# Shaping a minibinder against a GIY-YIG nuclease family protein

The target was a GIY-YIG nuclease family protein from Planctomycetota, possibly a single domain of it. Its binding site spanned several strands and the neighbouring helices and loops, mixing hydrophobic and charged side chains.

Target sequence: MFIQTESKAQGWRAVAILEGRGECLLYVGRSSTHVRGEYLEAYAELLEDDEKEACTAIHLQQWQGTPDAGRWQTKNELRVPERAKLARVA

Starting minibinder, 92 residues: HISHSQIVRMVERVARQIREEFRDLGVSEEDSDRFLKKFVEKGIAAFESEELAEEFQSFVKEGMDELVEKYGEERLGELGAYVIIMYAALVQ

Backbone model:
């Protein structure tokens, strides 16, 4: 129903991989450039300190398929910000 | 599994992204508020069960179809497809 097979749906997202907790969506956008420009603010806003500690990777993914019949495919890994040292003194 | 508070924050951030798209395309604030209030409520609930996830999917598809009918396919048709992808970003 929405976008035909001859034209691809456009969608990109950044997801944080949280050890022992699964995945957390940080940002979704129309292009990889847009997601790359926005995901760090989302990371700071969305993840609490213990979730940032669990974050082992951030994946840049592109939607493959029609809007209602597709899947996310990882295209690259994004830089994971270094954790705030004040909240987790080792 | 992710915490409830994290689910709320994720869903609310996506809803804010959708609101900006609605504003850019001339969807009224009243229609935006009505759709997005339910989007947030049902989007958070979708993480509780498959039944609620199916209700969220149906709501998103039906709600966008209604807005496309009201504002015109030429103006909103592509956005409808993109909102479905934004929904998929939350649940997949």
């Amino acid at each position: 129903m929405f976008i035909q097979t001859e034209s691809k749906a456009q969608g990109w997202r950044a997801v944080a991989i949280l050890e022992g907790r699964g995945e957390c969506l940080l940002y979704v956008g129309r292009s990889s450039t847009h997601v790359r420009g926005e995901y760090l603010e989302a990371y700071a806003e969305l993840l609490e300190d213990d979730e940032k500690e669990a974050c082992t990777a951030i994946h840049l993914q592109q939607w493959q398929g029609t809007p209602d019949a597709g899947r996310w495919q990882t295209k690259n890994e994004l830089r994971v910000p270094e954790r705030a040292k004040l909240a987790r003194v080792a | 599994h992710i915490s409830h508070s994290q689910i709320v924050r994720m869903v609310e951030r996506v809803a804010r992204q959708i609101r900006e798209e609605f504003r850019d395309l001339g969807v009224s604030e009243e229609d935006s508020d009505r759709f997005l209030k339910k989007f947030v409520e049902k989007g958070i609930a979708a993480f509780e069960s498959e039944e609620l996830a199916e209700e969220f999917q149906s709501f998103v598809k039906e709600g966008m179809d209604e807005l496309v009918e009201k504002y015109g396919e030429e103006r909103l048709g592509e956005l409808g497809a993109y909102v479905i992808i934004m929904y998929a970003a939350l649940v997949q």

Every structure and outcome here came from computation, and none was measured in an experiment. Each trial applied one or more edits to the current lead, the best design up to that point.

## Trial 1: I2L

The binder's Ile2, in its opening loop, only grazed target Arg21 and Glu23. What I2L produced was much tighter predicted binding, and the edit was carried forward. Leu2 settled against target Glu23 and Cys24, while binder Glu78 gained a salt bridge to target Arg30. Leucine branches farther from the backbone than isoleucine, which probably suited this surface.

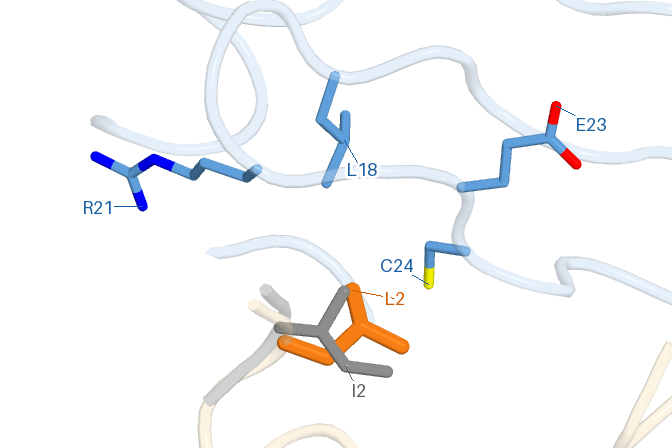
I2L, with the old side chain in gray, the new one in orange, and target Leu18, Arg21, Glu23 and Cys24 in blue. Each close-up shows one of several predicted models, with close polar atoms joined by dashes; only those that persist from model to model count as bonds in the text.

## Trial 2: I84Y

Ile84, in binder helix 4, rested on target Pro67 and Asp68. The I84Y variant was expected to bind on par with the current lead, which stayed in place. Tyrosine touched the same loop residues, so its larger ring apparently found nothing more to grip.

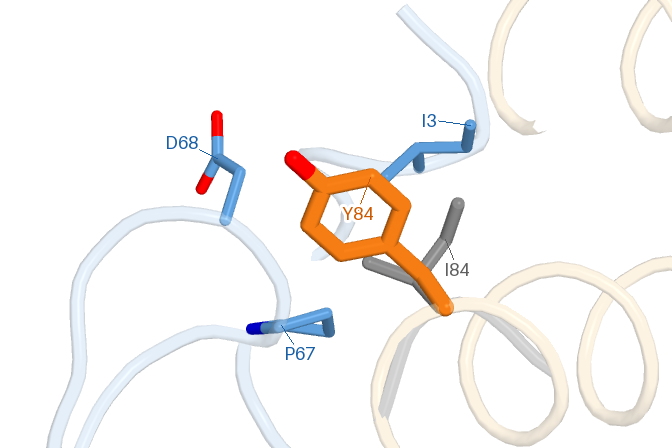
I84Y beside target Ile3, Pro67 and Asp68.

## Trial 3: E73S and M86F

In binder helix 4, Glu73 hydrogen-bonded to target Thr5, and Met86 lay against target Val28. Computed binding for E73S with M86F was much weaker, and both were dropped. Ser73 had no stable partner, and Phe86 touched target Val28 and Gly29. Target Arg30 lost its salt bridge to binder Glu78 and its hydrogen bond to binder Tyr82. This trial alone could not separate the edits.

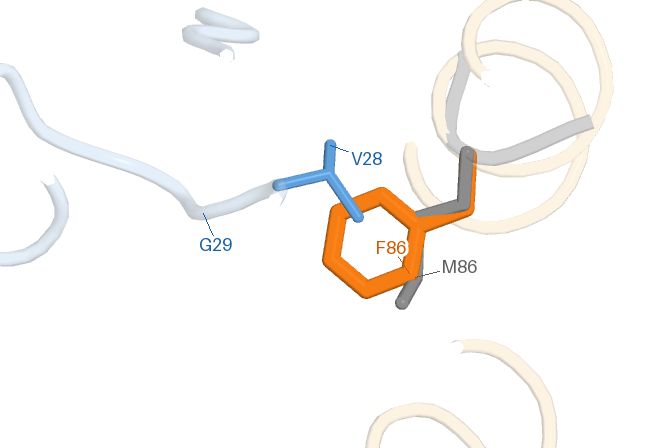
M86F beside target Val28 and Gly29.

## Trial 4: M86F

Here M86F alone replaced the binder methionine lying on target Val28. In the model, this form performed far worse than the current lead. Phe86 still met Val28, but the binder's Arg9 and Arg13 lost contacts around target Leu46 and Glu48. A rigid ring may have disturbed how the binder sat, where flexible methionine could adapt.

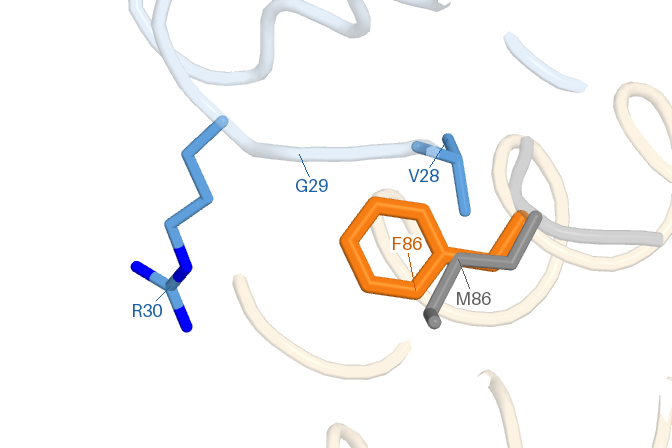
M86F with target Val28, Gly29 and Arg30.

## Trial 5: Q6Y, Q17I, I85E and Q92E

In binder helix 1, Gln6 contacted target Cys24 and Glu51, and Gln17 met target Tyr27 and Val28. Binder Ile85 nestled among target Ala9, Trp63, Pro67 and Trp72, and binder Gln92 also touched Trp63. Set against the current lead, the variant with Q6Y, Q17I, I85E and Q92E was predicted to be far weaker. It could not be placed reliably on the target. Burying a charge at position 85 was a plausible cause, although no edit was isolated.

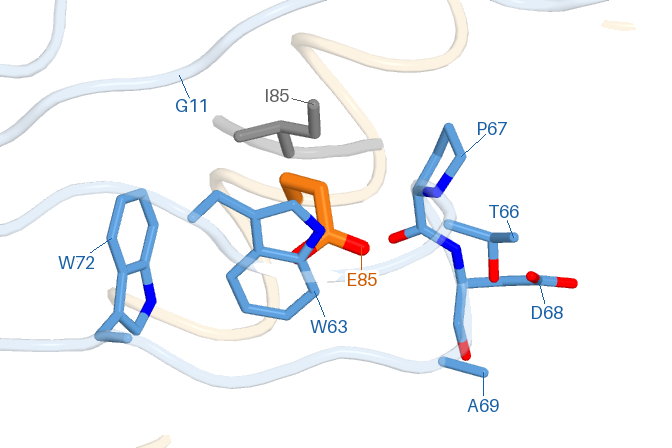
I85E laid onto the earlier design's pose, near target Trp63, Pro67 and Trp72.

## Trial 6: H1Y and E78V

Binder His1 shared a backbone hydrogen bond with target Arg21, and binder Glu78 paired with target Arg30. H1Y and E78V together produced weaker predicted binding and were not kept. Tyr1 retained the backbone bond, whereas Val78 hardly reached Arg30. The lost charge pair may have mattered, though the tyrosine could also have contributed.

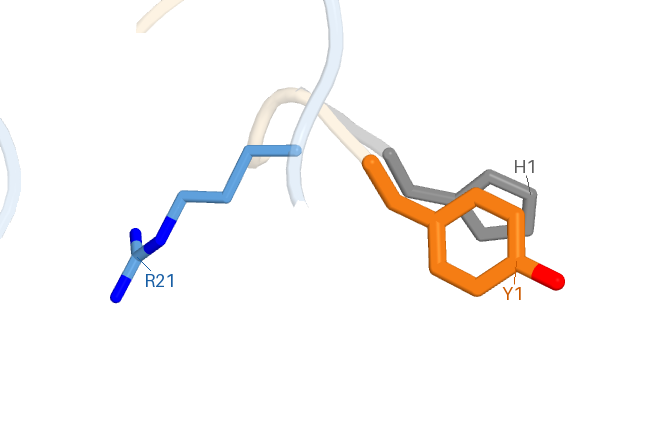
H1Y beside target Arg21.

## Trial 7: E78Y

E78Y put an aromatic ring in place of the binder glutamate paired with target Arg30. The variant was expected to bind far more weakly than the current lead. Tyr78 lay against target Lys8, Ala9 and Arg30, but near these basic side chains, extra packing seemed a poor substitute for negative charge.

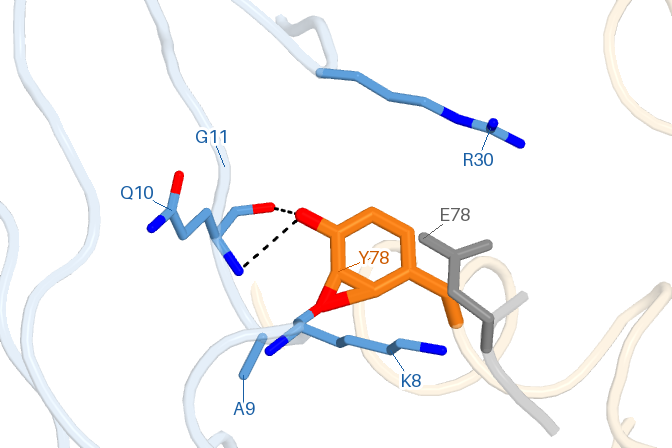
E78Y with target Lys8, Ala9, Gln10 and Arg30.

## Trial 8: R16Q, E78D, Y82I and Q92S

Binder Arg16 skimmed target Glu45, and binder Gln92 touched target Trp63. The binder's Glu78 and Tyr82 both engaged target Arg30, with the tyrosine also covering target Gly29. The computation for R16Q, E78D, Y82I and Q92S gave much weaker binding.

Gln16 and Asp78 held no lasting contacts, Ile82 kept only its packing against Arg30, and Ser92 hydrogen-bonded to target Arg13. Shortening the side chains around Arg30 may have hurt, but the edits' shares were unresolved.

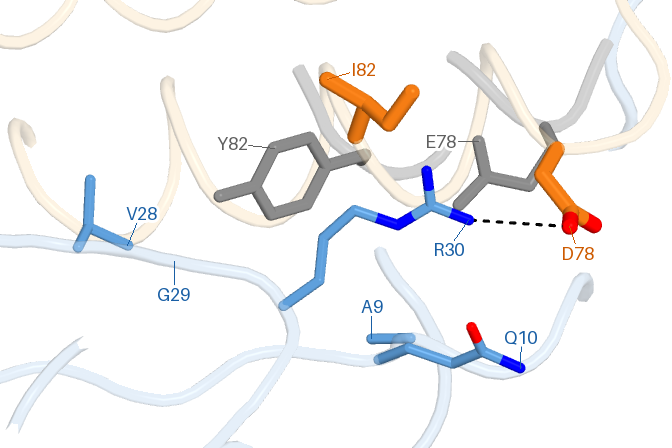
Y82I and E78D near target Val28, Gly29 and Arg30.

## Trial 9: L2V and R13H

Binder Leu2 sat on target Glu23 and Cys24. The binder's Arg13, in helix 1, lay along target Ala42 and Leu46 and formed a salt bridge with Glu45. The form with L2V and R13H performed far worse in the model than the current lead. Val2 made only glancing contact, while His13 touched target Leu46 and bonded to the Leu26 backbone but lost the salt bridge. Both replacements plausibly lacked reach, and histidine is also mostly uncharged.

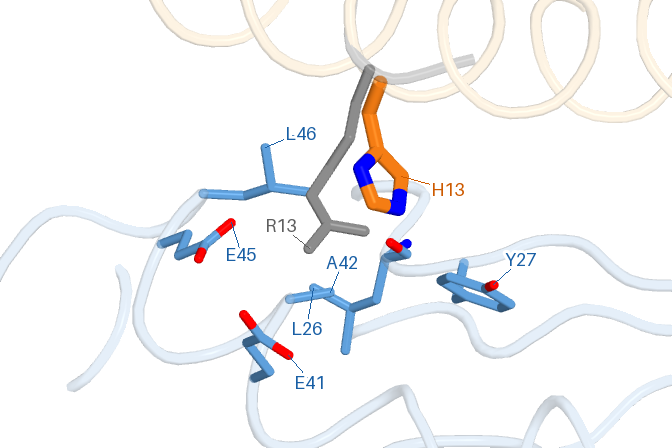
R13H with target Leu26, Ala42, Glu45 and Leu46.

## Trial 10: H1S and Y87A

Binder His1 bonded to target Arg21 through its backbone, while Tyr87, in binder helix 4, had no consistent target contact. Compared with the current lead, H1S with Y87A was predicted to be stronger, and both edits were carried forward.

Ser1 kept the backbone bond, and Ala87 likewise stayed clear of the target. Binder Tyr82 moved its hydrogen bond from target Arg30 to Val28, and binder Ile85 picked up target Gln10. Helix 4 may have resettled, but the edited residues' own contacts did not explain the gain.

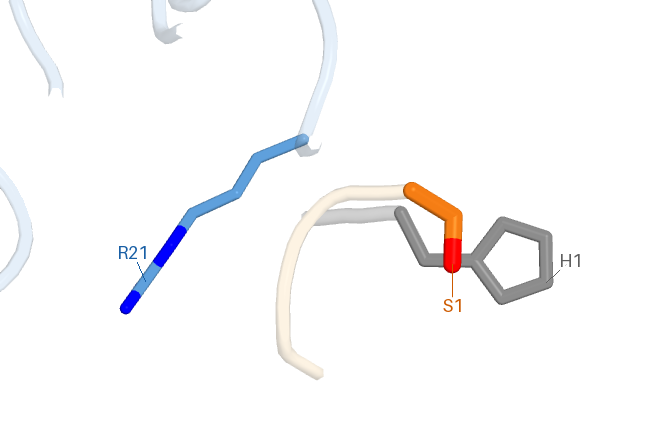
H1S beside target Arg21.

## Trial 11: E21Y

Glu21, in binder helix 1, formed another salt bridge with target Arg30. What E21Y produced was essentially unaltered predicted binding, so it was not adopted. Tyr21 only brushed Arg30, and binder Glu78 lost its bridge too. New hydrogen bonds from binder Tyr82 to the target backbone at Gly29 and Arg30 may have compensated.

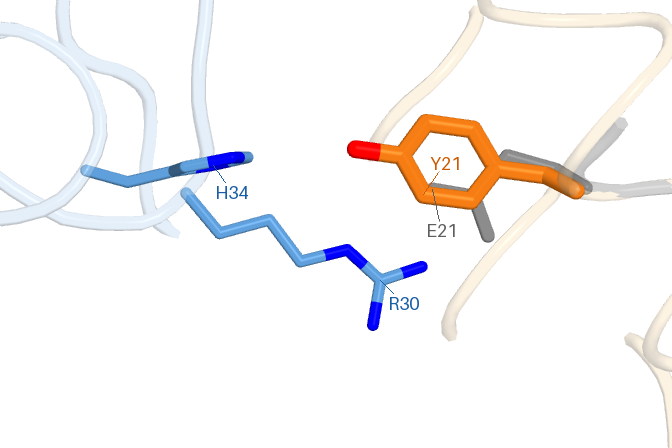
E21Y near target Arg30 and His34.

## Trial 12: I85F

Binder Ile85 occupied a patch formed by target Ala9, Gln10, Trp63, Pro67 and Trp72. The I85F variant was expected to bind much more weakly than the current lead. Phe85 kept only Gln10 and Trp63, and the binder's Ala81 and Ile84 came away from Pro67. The ring was probably too bulky, propping helix 4 off the target loop.

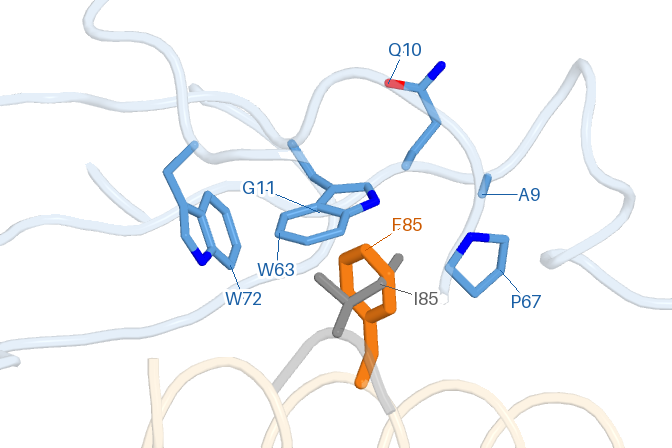
I85F among target Ala9, Gln10, Trp63, Pro67 and Trp72.

## Trial 13: R13K and Y82T

Binder Arg13 contacted target Ala42, Glu45 and Leu46, while binder Tyr82 spanned target Val28 to Arg30. Computed binding for R13K with Y82T was much weaker. Lys13 preserved the Glu45 salt bridge and leaned on target Tyr27, but Thr82 scarcely reached Arg30, and the binder's opening loop lost contacts. Removing the ring seemed the likelier cause, since lysine kept the charge.

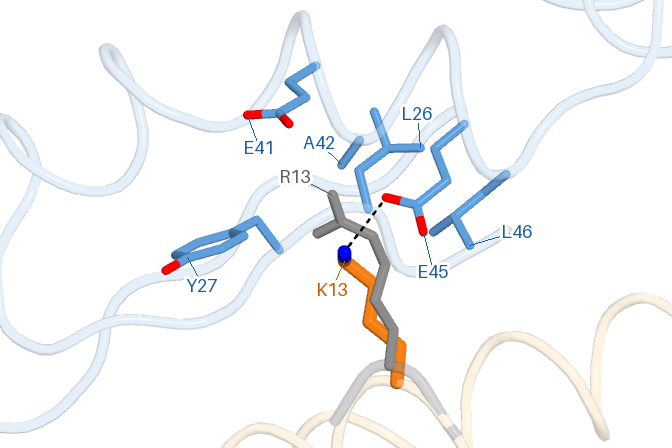
R13K with target Tyr27, Ala42, Glu45 and Leu46.

## Trial 14: Q6F and A88W

Binder Gln6 touched target Cys24 and hydrogen-bonded to Glu51. Ala88, in binder helix 4, sat on target Trp63 and bonded through its backbone to target Trp72. The form with Q6F and A88W was modelled as far worse than the current lead.

Phe6 reached target Cys24, Leu46 and Leu47 but gave up Glu51. Trp88 stayed on Trp63 and traded the Trp72 bond for one to the target's Pro67 backbone. Either large ring could have crowded the interface.

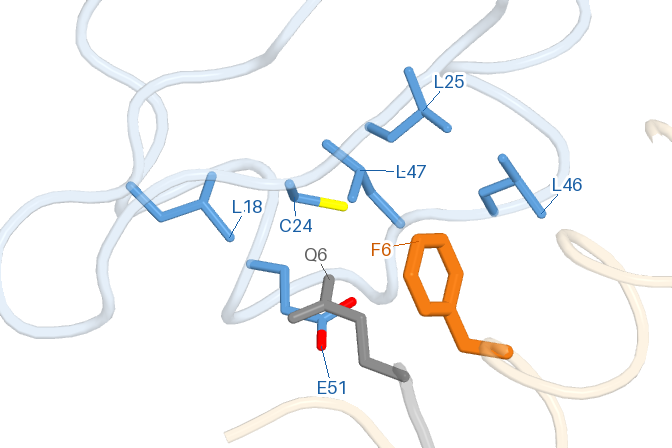
Q6F among target Cys24, Leu46, Leu47 and Glu51.

## Trial 15: R13K and K61W

Binder Arg13 paired with target Glu45, while Lys61, in binder helix 3, just grazed target Asp68. Against the current lead, R13K with K61W was predicted to be equivalent, and neither edit was kept. Lys13 held the salt bridge and touched target Tyr27 and Leu46, and Trp61 met target Ile3, Thr5 and Asp68. Lysine thus appeared tolerable, pointing to Y82T in trial 13, unless the tryptophan masked a loss here.

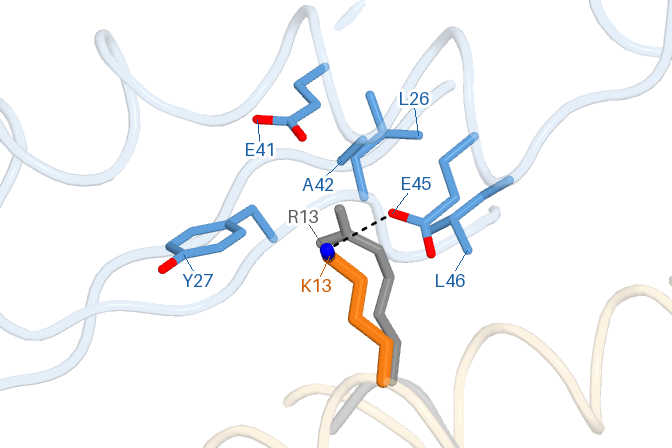
R13K near target Tyr27, Glu45 and Leu46.

## Trial 16: E73W

In the current lead, binder Glu73 had no persistent partner on the target. E73W left predicted binding about the same and was set aside. Trp73 lay against target Phe2, Ile3 and Glu6. As in the previous trial, added contact with the target's N-terminal segment brought no net benefit, perhaps because that segment was mobile.

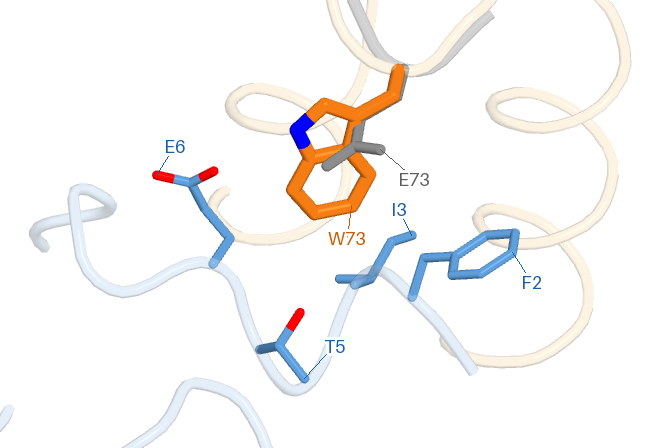
E73W with target Phe2, Ile3, Thr5 and Glu6.

## Trial 17: Q6L, Q17M, G77S and Y82F

Binder Gln6 contacted target Cys24 and Glu51. The binder's Gln17 and Tyr82 both hydrogen-bonded to the target's Val28 backbone, and Gly77, in binder helix 4, skimmed target Ile3 and Gln4. The variant with Q6L, Q17M, G77S and Y82F was expected to bind more strongly than the current lead, and all four edits were carried forward.

Leu6 fitted among target Cys24, Leu46, Leu47 and Glu51, and Met17 rested on target Tyr27. Phe82 covered target Val28, Gly29 and Arg30, while Ser77 remained marginal. Trading hydrogen bonds for hydrophobic packing probably helped, although no single edit could be credited.

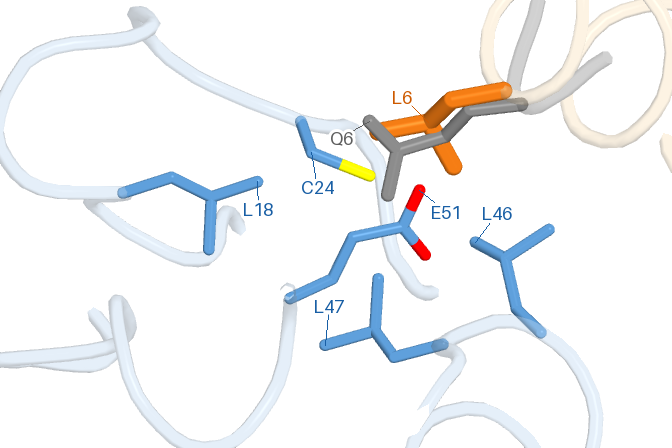
Q6L among target Leu18, Cys24, Leu46, Leu47 and Glu51.

## Trial 18: S1W and A89F

Binder Ser1 held the backbone bond to target Arg21. Ala89, in binder helix 4, tucked against target Leu25, Val28 and Trp72, its backbone bonded to target Arg13. In the model, the form with S1W and A89F performed worse than the current lead. Trp1 kept its backbone bond. Phe89 touched target Arg13, Leu25 and Trp72 but lost Val28 and the hydrogen bond, suggesting limited room, though S1W may have shared the cost.

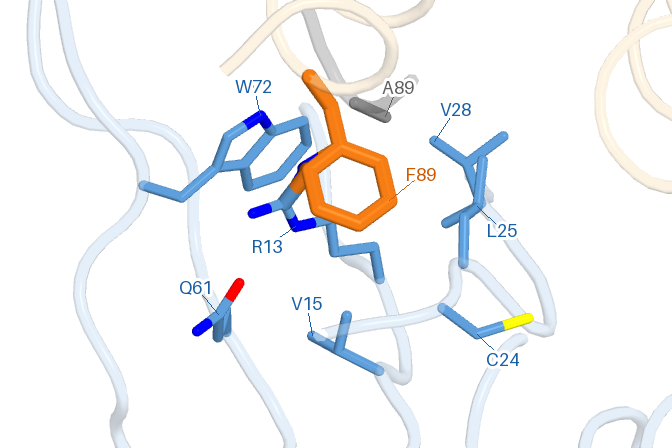
A89F with target Arg13, Leu25, Val28 and Trp72.

## What this target wants from a binder

The overall best design came from trial 17. It carried H1S, I2L, Q6L, Q17M, G77S, Y82F and Y87A, and was predicted to bind far more strongly than the start.

Final sequence: SLSHSLIVRMVERVARMIREEFRDLGVSEEDSDRFLKKFVEKGIAAFESEELAEEFQSFVKEGMDELVEKYGEERLSELGAFVIIMAAALVQ

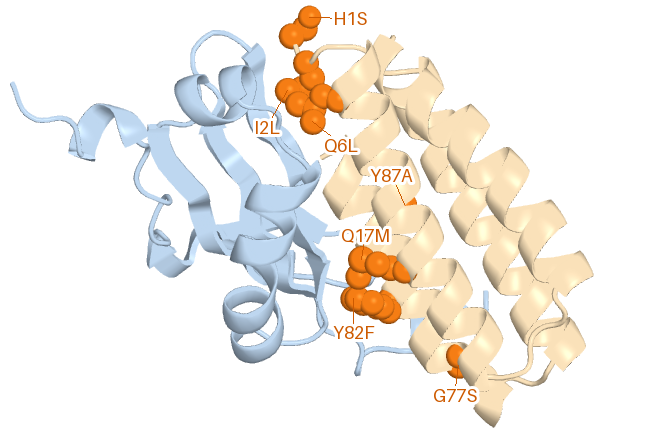
The final complex, with the target in pale blue, the binder in pale orange and side chains that differ from the start as orange spheres.

The predictions favored a well-fitted hydrophobic interface, carried by the binder's opening loop and helices 1 and 4. Leucine at position 2, against target Glu23 and Cys24, was the clearest single gain. The binder's Leu6, Met10 and Met17 covered the surface around target Cys24, Tyr27 and Leu46. In helix 4, the favored pattern was an aromatic ring at 82, isoleucine at 85, methionine at 86 and, on evidence from combined edits, alanine at 88 and 89.

Around this core, the predictions favored complementary charges: long basic side chains at binder positions 9 and 13 facing target Glu45, Glu48 and Glu51, and glutamate at 78 facing target Arg30. They argued against phenylalanine at 85 or 86 and tyrosine at 78, and less certainly against a charge at 85 or a small residue at 82. Extra aromatic bulk at 61, 73 or 84 brought no computed benefit.